# Mutating an antibody Fv against a DUF5915 protein

The target was a DUF5915 domain-containing protein from Actinomycetes, possibly a single domain of it. The site spanned helix, strand and loop residues, many of them charged.

Target sequence: MASEAGATLALDLDLTPELRRAGLARDAIRLIQETRKNSGLEATDRIRLRYQPHREEAARALVEHRTLVADEVLATDCAEGTPTWPDAESFTDEPLGLTFGSAAHEVLAPGPERAPG

Starting Fv: VH: EVQLQESGPSLVKPSQTLSLTCSVTGDSVTNDWWSWIRKFPGNKLEYMGYISSDGDTIYHPSLKSRISITRDTSKNQYYLQLNSVTTEDTATYYCASSLGDVWGAGTTVTVSS VL: DIVLTQSPATLSVTPGDSVSLSCRASQSLDDDLHWYQQKSHESPRLLIKYVDALASGIPSRFSGSGSGTDFTLSINSVETEDFGMYFCQQTGKDPRTFGGGTKLEIK

Predicted complex (target, then binder):
Amino acid sequence: MASEAGATLALDLDLTPELRRAGLARDAIRLIQETRKNSGLEATDRIRLRYQPHREEAARALVEHRTLVADEVLATDCAEGTPTWPDAESFTDEPLGLTFGSAAHEVLAPGPERAPG
Amino acid sequence: EVQLQESGPSLVKPSQTLSLTCSVTGDSVTNDWWSWIRKFPGNKLEYMGYISSDGDTIYHPSLKSRISITRDTSKNQYYLQLNSVTTEDTATYYCASSLGDVWGAGTTVTVSS
Amino acid sequence: DIVLTQSPATLSVTPGDSVSLSCRASQSLDDDLHWYQQKSHESPRLLIKYVDALASGIPSRFSGSGSGTDFTLSINSVETEDFGMYFCQQTGKDPRTFGGGTKLEIK
Repeated sequence: MASEAGATLALDLDLTPELRRAGLARDAIRLIQETRKNSGLEATDRIRLRYQPHREEAARALVEHRTLVADEVLATDCAEGTPTWPDAESFTDEPLGLTFGSAAHEVLAPGPERAPG
Repeated sequence: EVQLQESGPSLVKPSQTLSLTCSVTGDSVTNDWWSWIRKFPGNKLEYMGYISSDGDTIYHPSLKSRISITRDTSKNQYYLQLNSVTTEDTATYYCASSLGDVWGAGTTVTVSS
Repeated sequence: DIVLTQSPATLSVTPGDSVSLSCRASQSLDDDLHWYQQKSHESPRLLIKYVDALASGIPSRFSGSGSGTDFTLSINSVETEDFGMYFCQQTGKDPRTFGGGTKLEIK
């Protein structure tokens, strides 16, 4: 970040919808990483993740940035839906409009095969 | 818990304007995108349009010349206005979150002389 | 507009049967296909999001599958509370559109 950015920042009111959604994706990453830590996971532990957007902007953000989110939170199995794992922990963030559930990945192998529906 | 409730007339005359209100409780109308959907006799559904968290709208092209979706953030409501109605606009009208997680109970509007 | 064609229009089954409902899109979709149930005198209820993701609170006897233009809602062991209308919906392109519906009725 340049020290002369003060005047430039006054002109940075033109956030595109894409930039706002990138920010929402980063907010989702932060929330999931916080949940990992609160659940006692080590930084390198992998998880299985399901998420349910309740707000349009969150849904669009996760469609656009799903790979980034999965990579950043170390999810080997990341998809929309309801977690079916008995040990899943769920969290809902009302301002973001996102529910997610996660469980530690028992092995480094891929997560459970995605069933039809 | 987010709840939606439609209100407005159950009978409208042809050529008049249909106006409906959706009251939102448990969330701010500015925190999501909100839609109007209608079900015709014969069980056909039409996604009429939706209003974004920023107040921008997207409408079904067949309705674009006569539909308006607006909101009032101070009342936490959003509205449907459909101009120049005909008997073919007779339907049950629903307000819903744009992703369909939450729906109102619906209100049946008959367009008849 | 993307047209969604559902078949069959009506499906009569005995409780306990397993059934599949078809939705065909007029053009290829990514995963932006969803399923709703609507029982008599009720609002639509979201069942399946994005082809195969079970919506919150929906029993596991419901499932979805498909890709491209061909999508399926499956109900394993139909229960008496399952009869009603089923609609597919696409949200990938505006205008968002619904299929014509399949009526599931108890024989």

Every structure and binding outcome here was predicted by computer, and none was measured. Numbering runs sequentially along each chain. Binder residues are marked HC (heavy chain) or LC (light chain), and unmarked residues belong to the target.

In the starting model, HC D27, N31 and D32 met the target's R55, while HC S98 and LC R96 bonded to its E56. LC Y50 and A53 rested against E80.

## HC L99R

HC L99R was predicted to be highly detrimental to binding. The CDR-H3 leucine had rested against P53, R55, E56 and A59, whereas the arginine variant could not be placed reliably. A long, charged side chain probably fitted poorly in this close-packed spot.

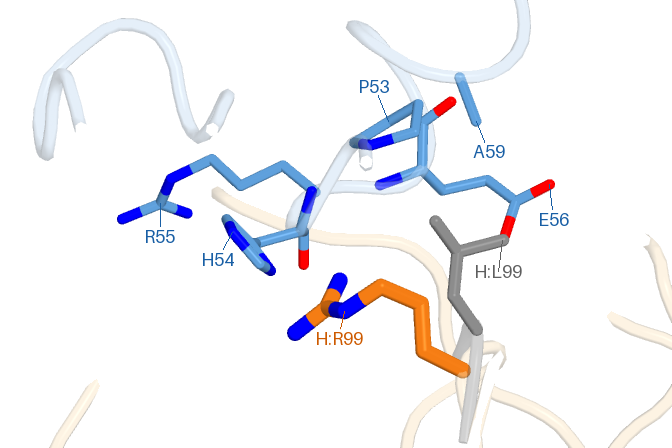
HC L99R near target P53, H54, R55, E56 and A59, with the old side chain gray, the new one orange and target residues blue. These views use one predicted model apiece and draw its polar contacts as dashes; the text goes by what most predictions agree on, which may be fewer bonds.

## HC D32R + HC D54N

With HC D32R + HC D54N, the binder's predicted grip loosened sharply, and its position became uncertain. HC D32 (CDR-H1) had lain against R55 and hydrogen-bonded to the E56 backbone, while HC D54 (CDR-H2) had formed a salt bridge with R20. Removing acids beside target arginines was a plausible cause, though the two effects could not be separated.

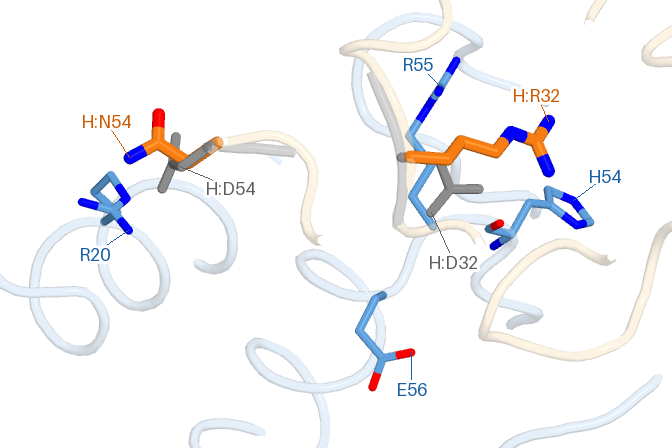
HC D32R + HC D54N overlaid on the earlier pose, with target R20, H54, R55 and E56.

## LC K49L

Once the binder acquired LC K49L, the modelled complex was about as stable as before. The framework lysine's hydrogen bond to the P53 backbone disappeared, leucine only grazed P53, and LC D31 came near the like-charged E80. That bond seemed dispensable, but the starting design remained the running best.

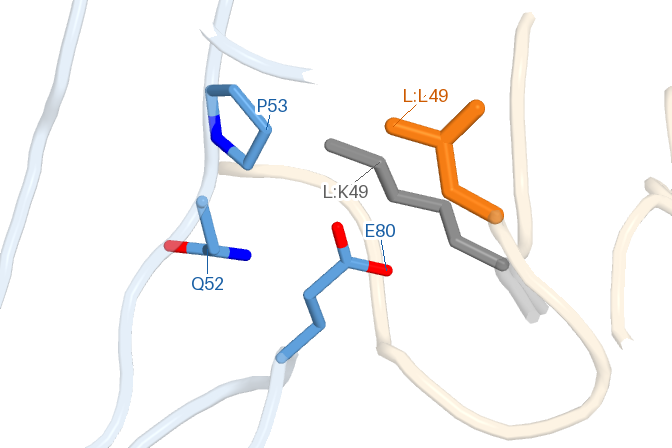
LC K49L beside target Q52, P53 and E80.

## LC K49R

LC K49R was predicted to benefit binding and became the running best. Arginine kept the bond to the P53 backbone and added a salt bridge with E80, a likely source of the gain. Elsewhere, LC Y50 met V63, HC N31 traded its backbone hydrogen bond to R55 for packing, and LC L54 lost its bond to Q52.

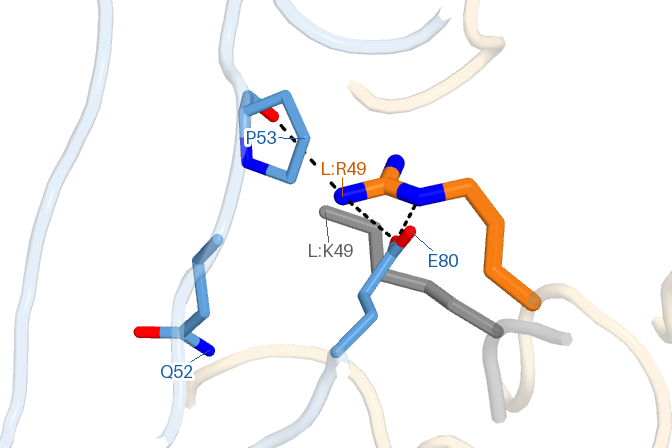
LC K49R beside target Q52, P53 and E80.

## HC W33E

HC W33E greatly weakened the predicted grip, leaving no dependable binding arrangement. The CDR-H1 tryptophan had covered E56 and R60 and hydrogen-bonded to E57. Glutamate removed the broad ring and presumably brought negative charge close to both target acids.

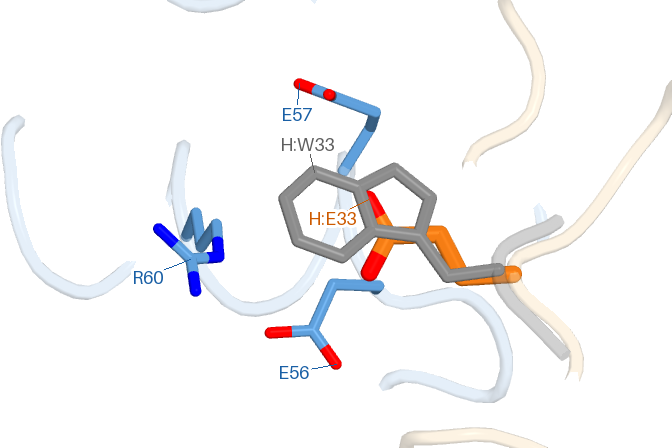
HC W33E overlaid on the earlier pose, with target E56, E57 and R60.

## HC S53T + HC S98G

Carrying HC S53T + HC S98G, the complex was predicted to be much less stable. HC position 53, in CDR-H2, only brushed E57 with either side chain. In CDR-H3, glycine removed the serine's hydrogen bond to E56. That was the more visible loss, but neither mutation was tested alone.

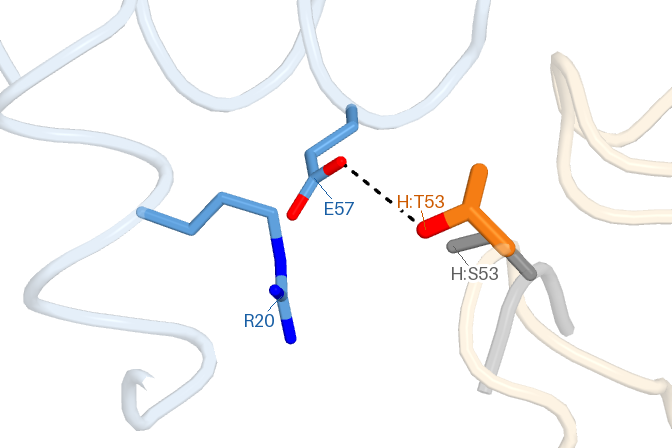
HC S53T near target R20 and E57.

## HC L99E

HC L99E was predicted to harm binding severely. Leucine had been nestled against the target stretch from P53 to E56, plus A59, and the glutamate variant had no trustworthy placement. Both charges had now fared badly here, suggesting a need for a nonpolar side chain.

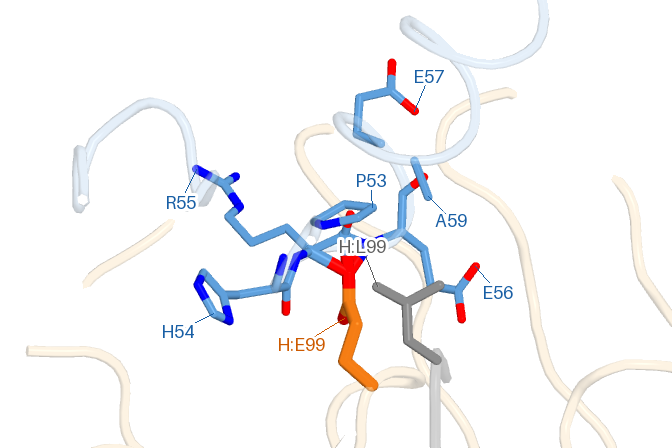
HC L99E near target P53, H54, R55, E56, E57 and A59.

## HC N31W

Altered by HC N31W, the binder had a far looser predicted hold. Asparagine and tryptophan both lay against R55 from CDR-H1, so the contacts did not explain the drop.

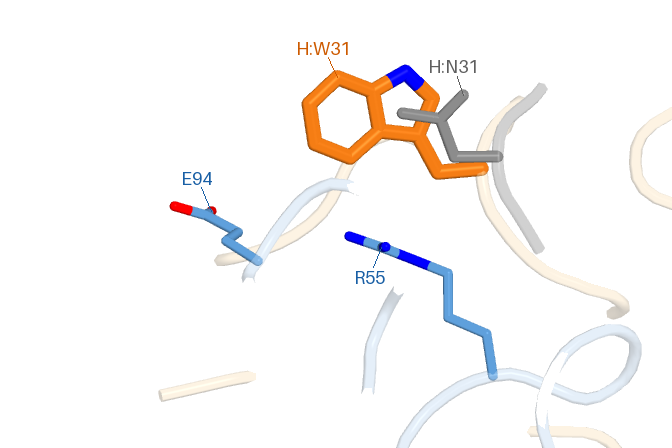
HC N31W with target R55 and E94.

## HC W33M

With HC W33M, the computed complex was far less stable. The binder shifted, and methionine lay against R55 and E56 without tryptophan's contacts to E57 and R60. HC D27, N31 and D32 lost contacts with R55, and HC D101 approached the like-charged E80. LC D32 and Y50 picked up R60 without compensating. A flexible hydrophobic chain apparently could not replace the ring.

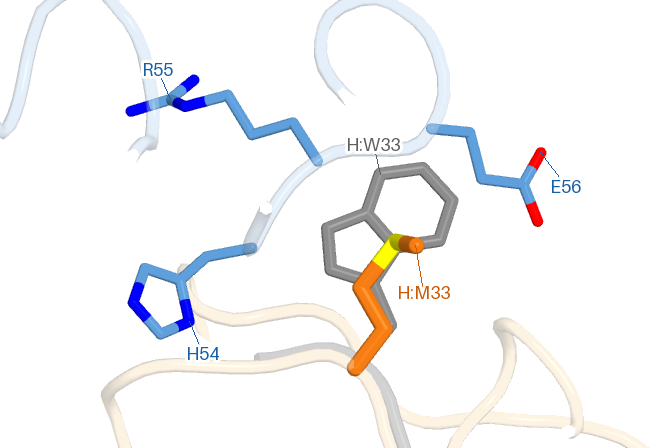
HC W33M with target H54, R55 and E56, the old binder overlaid on the new pose.

## HC W33H + LC R49K

HC W33H + LC R49K was predicted to be very damaging to binding, and the binder could not be positioned with confidence. The pair shrank the ring that had covered E56 and R60 and removed the arginine bridging to E80. This variant alone could not apportion the loss.

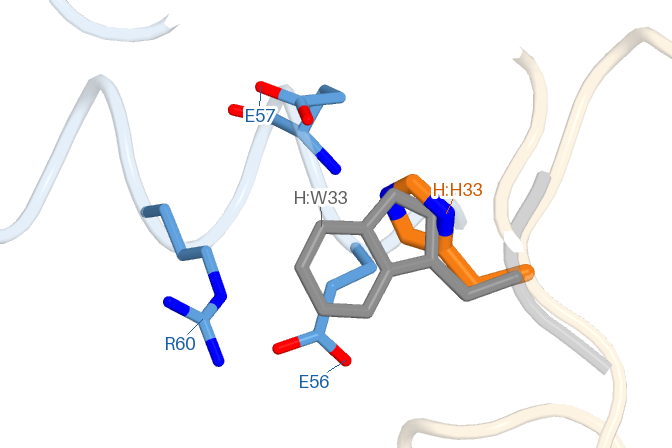
HC W33H overlaid on the earlier pose, with target E56, E57 and R60.

## HC L99V

HC L99V tightened the predicted grip and joined LC K49R in the running best. Valine touched less of the target than leucine had, chiefly H54 and R55, but other contacts appeared. HC S98 packed against E56, HC D101 hydrogen-bonded to H54, and LC L54 formed a backbone-to-backbone bond with T82. The smaller nonpolar side chain may have let its neighbours settle closer.

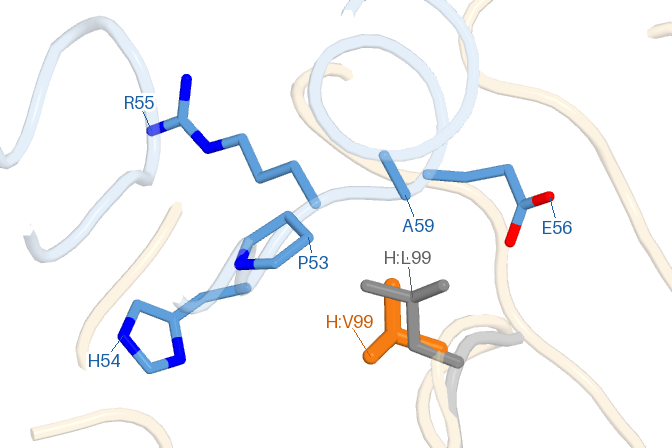
HC L99V near target P53, H54, R55, E56 and A59.

## LC R49F + LC S56N

After LC R49F + LC S56N, the modelled complex was more stable, and both mutations entered the running best. Phenylalanine gave up the E80 salt bridge but lay across Q52, E80 and G81. In CDR-L2, LC N56 made backbone hydrogen bonds with Q52 and T82, which serine had only skimmed. LC D31 gained a salt bridge with R66, while HC W33 lost its bond to E57. The new contacts seemingly outweighed the losses, though neither mutation could be credited alone.

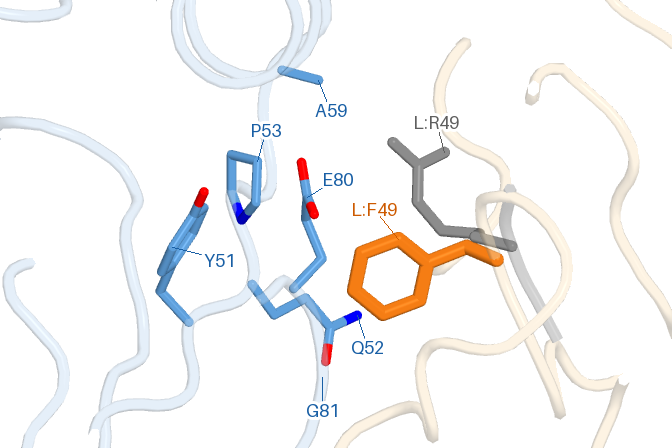
LC R49F near target Y51, Q52, P53, A59, E80 and G81.

## HC D54S

HC D54S was predicted to impair binding greatly. The salt bridge with R20 vanished, and the binder adopted a different pose, with the serine against E80. The bridge had probably helped fix the binder's orientation.

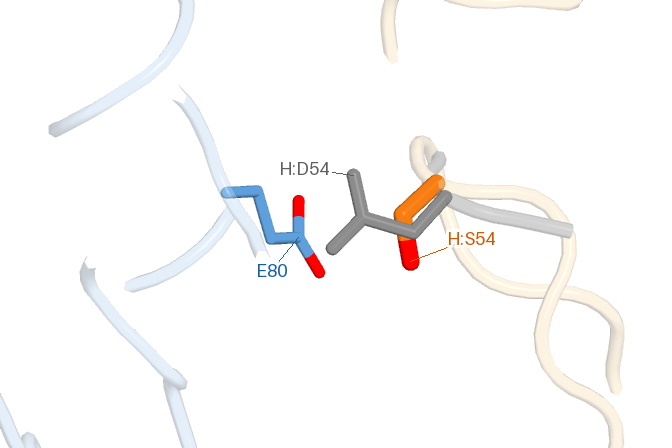
HC D54S with target E80, the old binder overlaid on the new pose.

## HC W33E + HC S98V

HC W33E + HC S98V left the predicted grip much weaker. In a shifted pose, HC E33 met H54, R55 and the E56 backbone but not R60, and HC V98 touched E56 without serine's hydrogen bond. HC D32 gained contacts with H54 and HC S53 with R55, but HC D27, N31 and D32 lost contacts with R55. HC W33E had already fared badly alone, so the valine's role remained unclear.

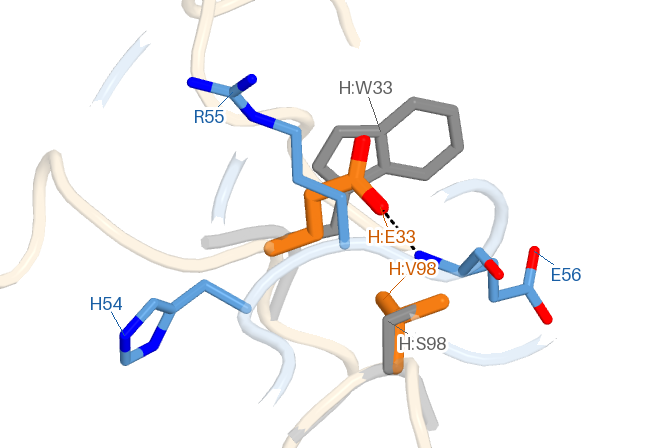
HC W33E + HC S98V with target H54, R55 and E56, the old binder overlaid on the new pose.

## HC W33H

With HC W33H alone, the complex was predicted to be far less stable and had no reliable arrangement. Histidine was probably too small and polar to cover E56 and R60 as tryptophan had. This mutation could therefore have accounted for the earlier loss alongside LC R49K.

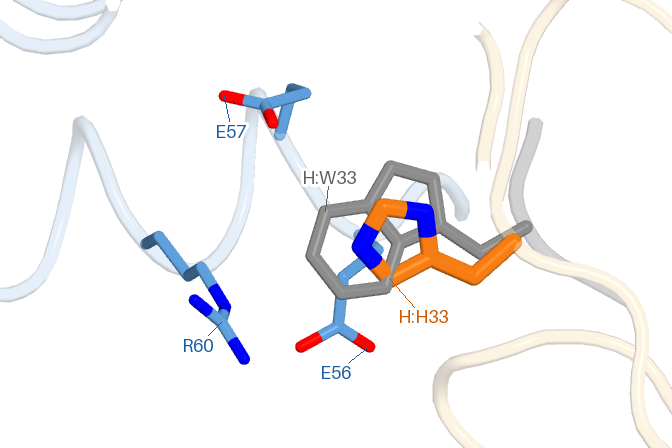
HC W33H overlaid on the earlier pose, with target E56, E57 and R60.

## What the predictions favored

The best design overall carried HC L99V + LC K49F + LC S56N. It had a confidently modelled interface and far better predicted binding than the start.

Final Fv: VH: EVQLQESGPSLVKPSQTLSLTCSVTGDSVTNDWWSWIRKFPGNKLEYMGYISSDGDTIYHPSLKSRISITRDTSKNQYYLQLNSVTTEDTATYYCASSVGDVWGAGTTVTVSS VL: DIVLTQSPATLSVTPGDSVSLSCRASQSLDDDLHWYQQKSHESPRLLIFYVDALANGIPSRFSGSGSGTDFTLSINSVETEDFGMYFCQQTGKDPRTFGGGTKLEIK

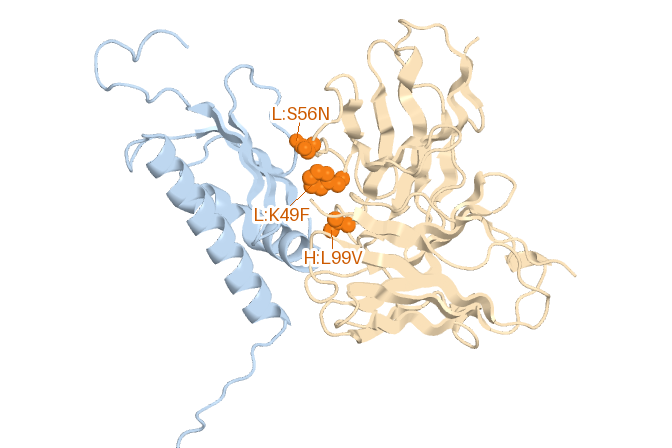
The final complex, with the target pale blue, the binder pale orange and side chains that differ from the start as orange spheres.

On the heavy chain, the predictions favored tryptophan at HC 33 over the target's E56 and R60, aspartate at HC 54 opposite R20, and a compact nonpolar valine at HC 99 against H54 and R55. The best design also kept HC D27, N31 and D32 around R55, and HC S98 and LC R96 bonded to E56, though most of these were never changed singly.

LC 49 was more tolerant. Arginine improved on lysine, and phenylalanine over Q52, E80 and G81 did better still when paired with LC N56 bonding to Q52 and T82.

The predictions argued against charge at HC 99, tryptophan at HC 31, losing the acid at HC 54, and every smaller substitute tried for HC W33.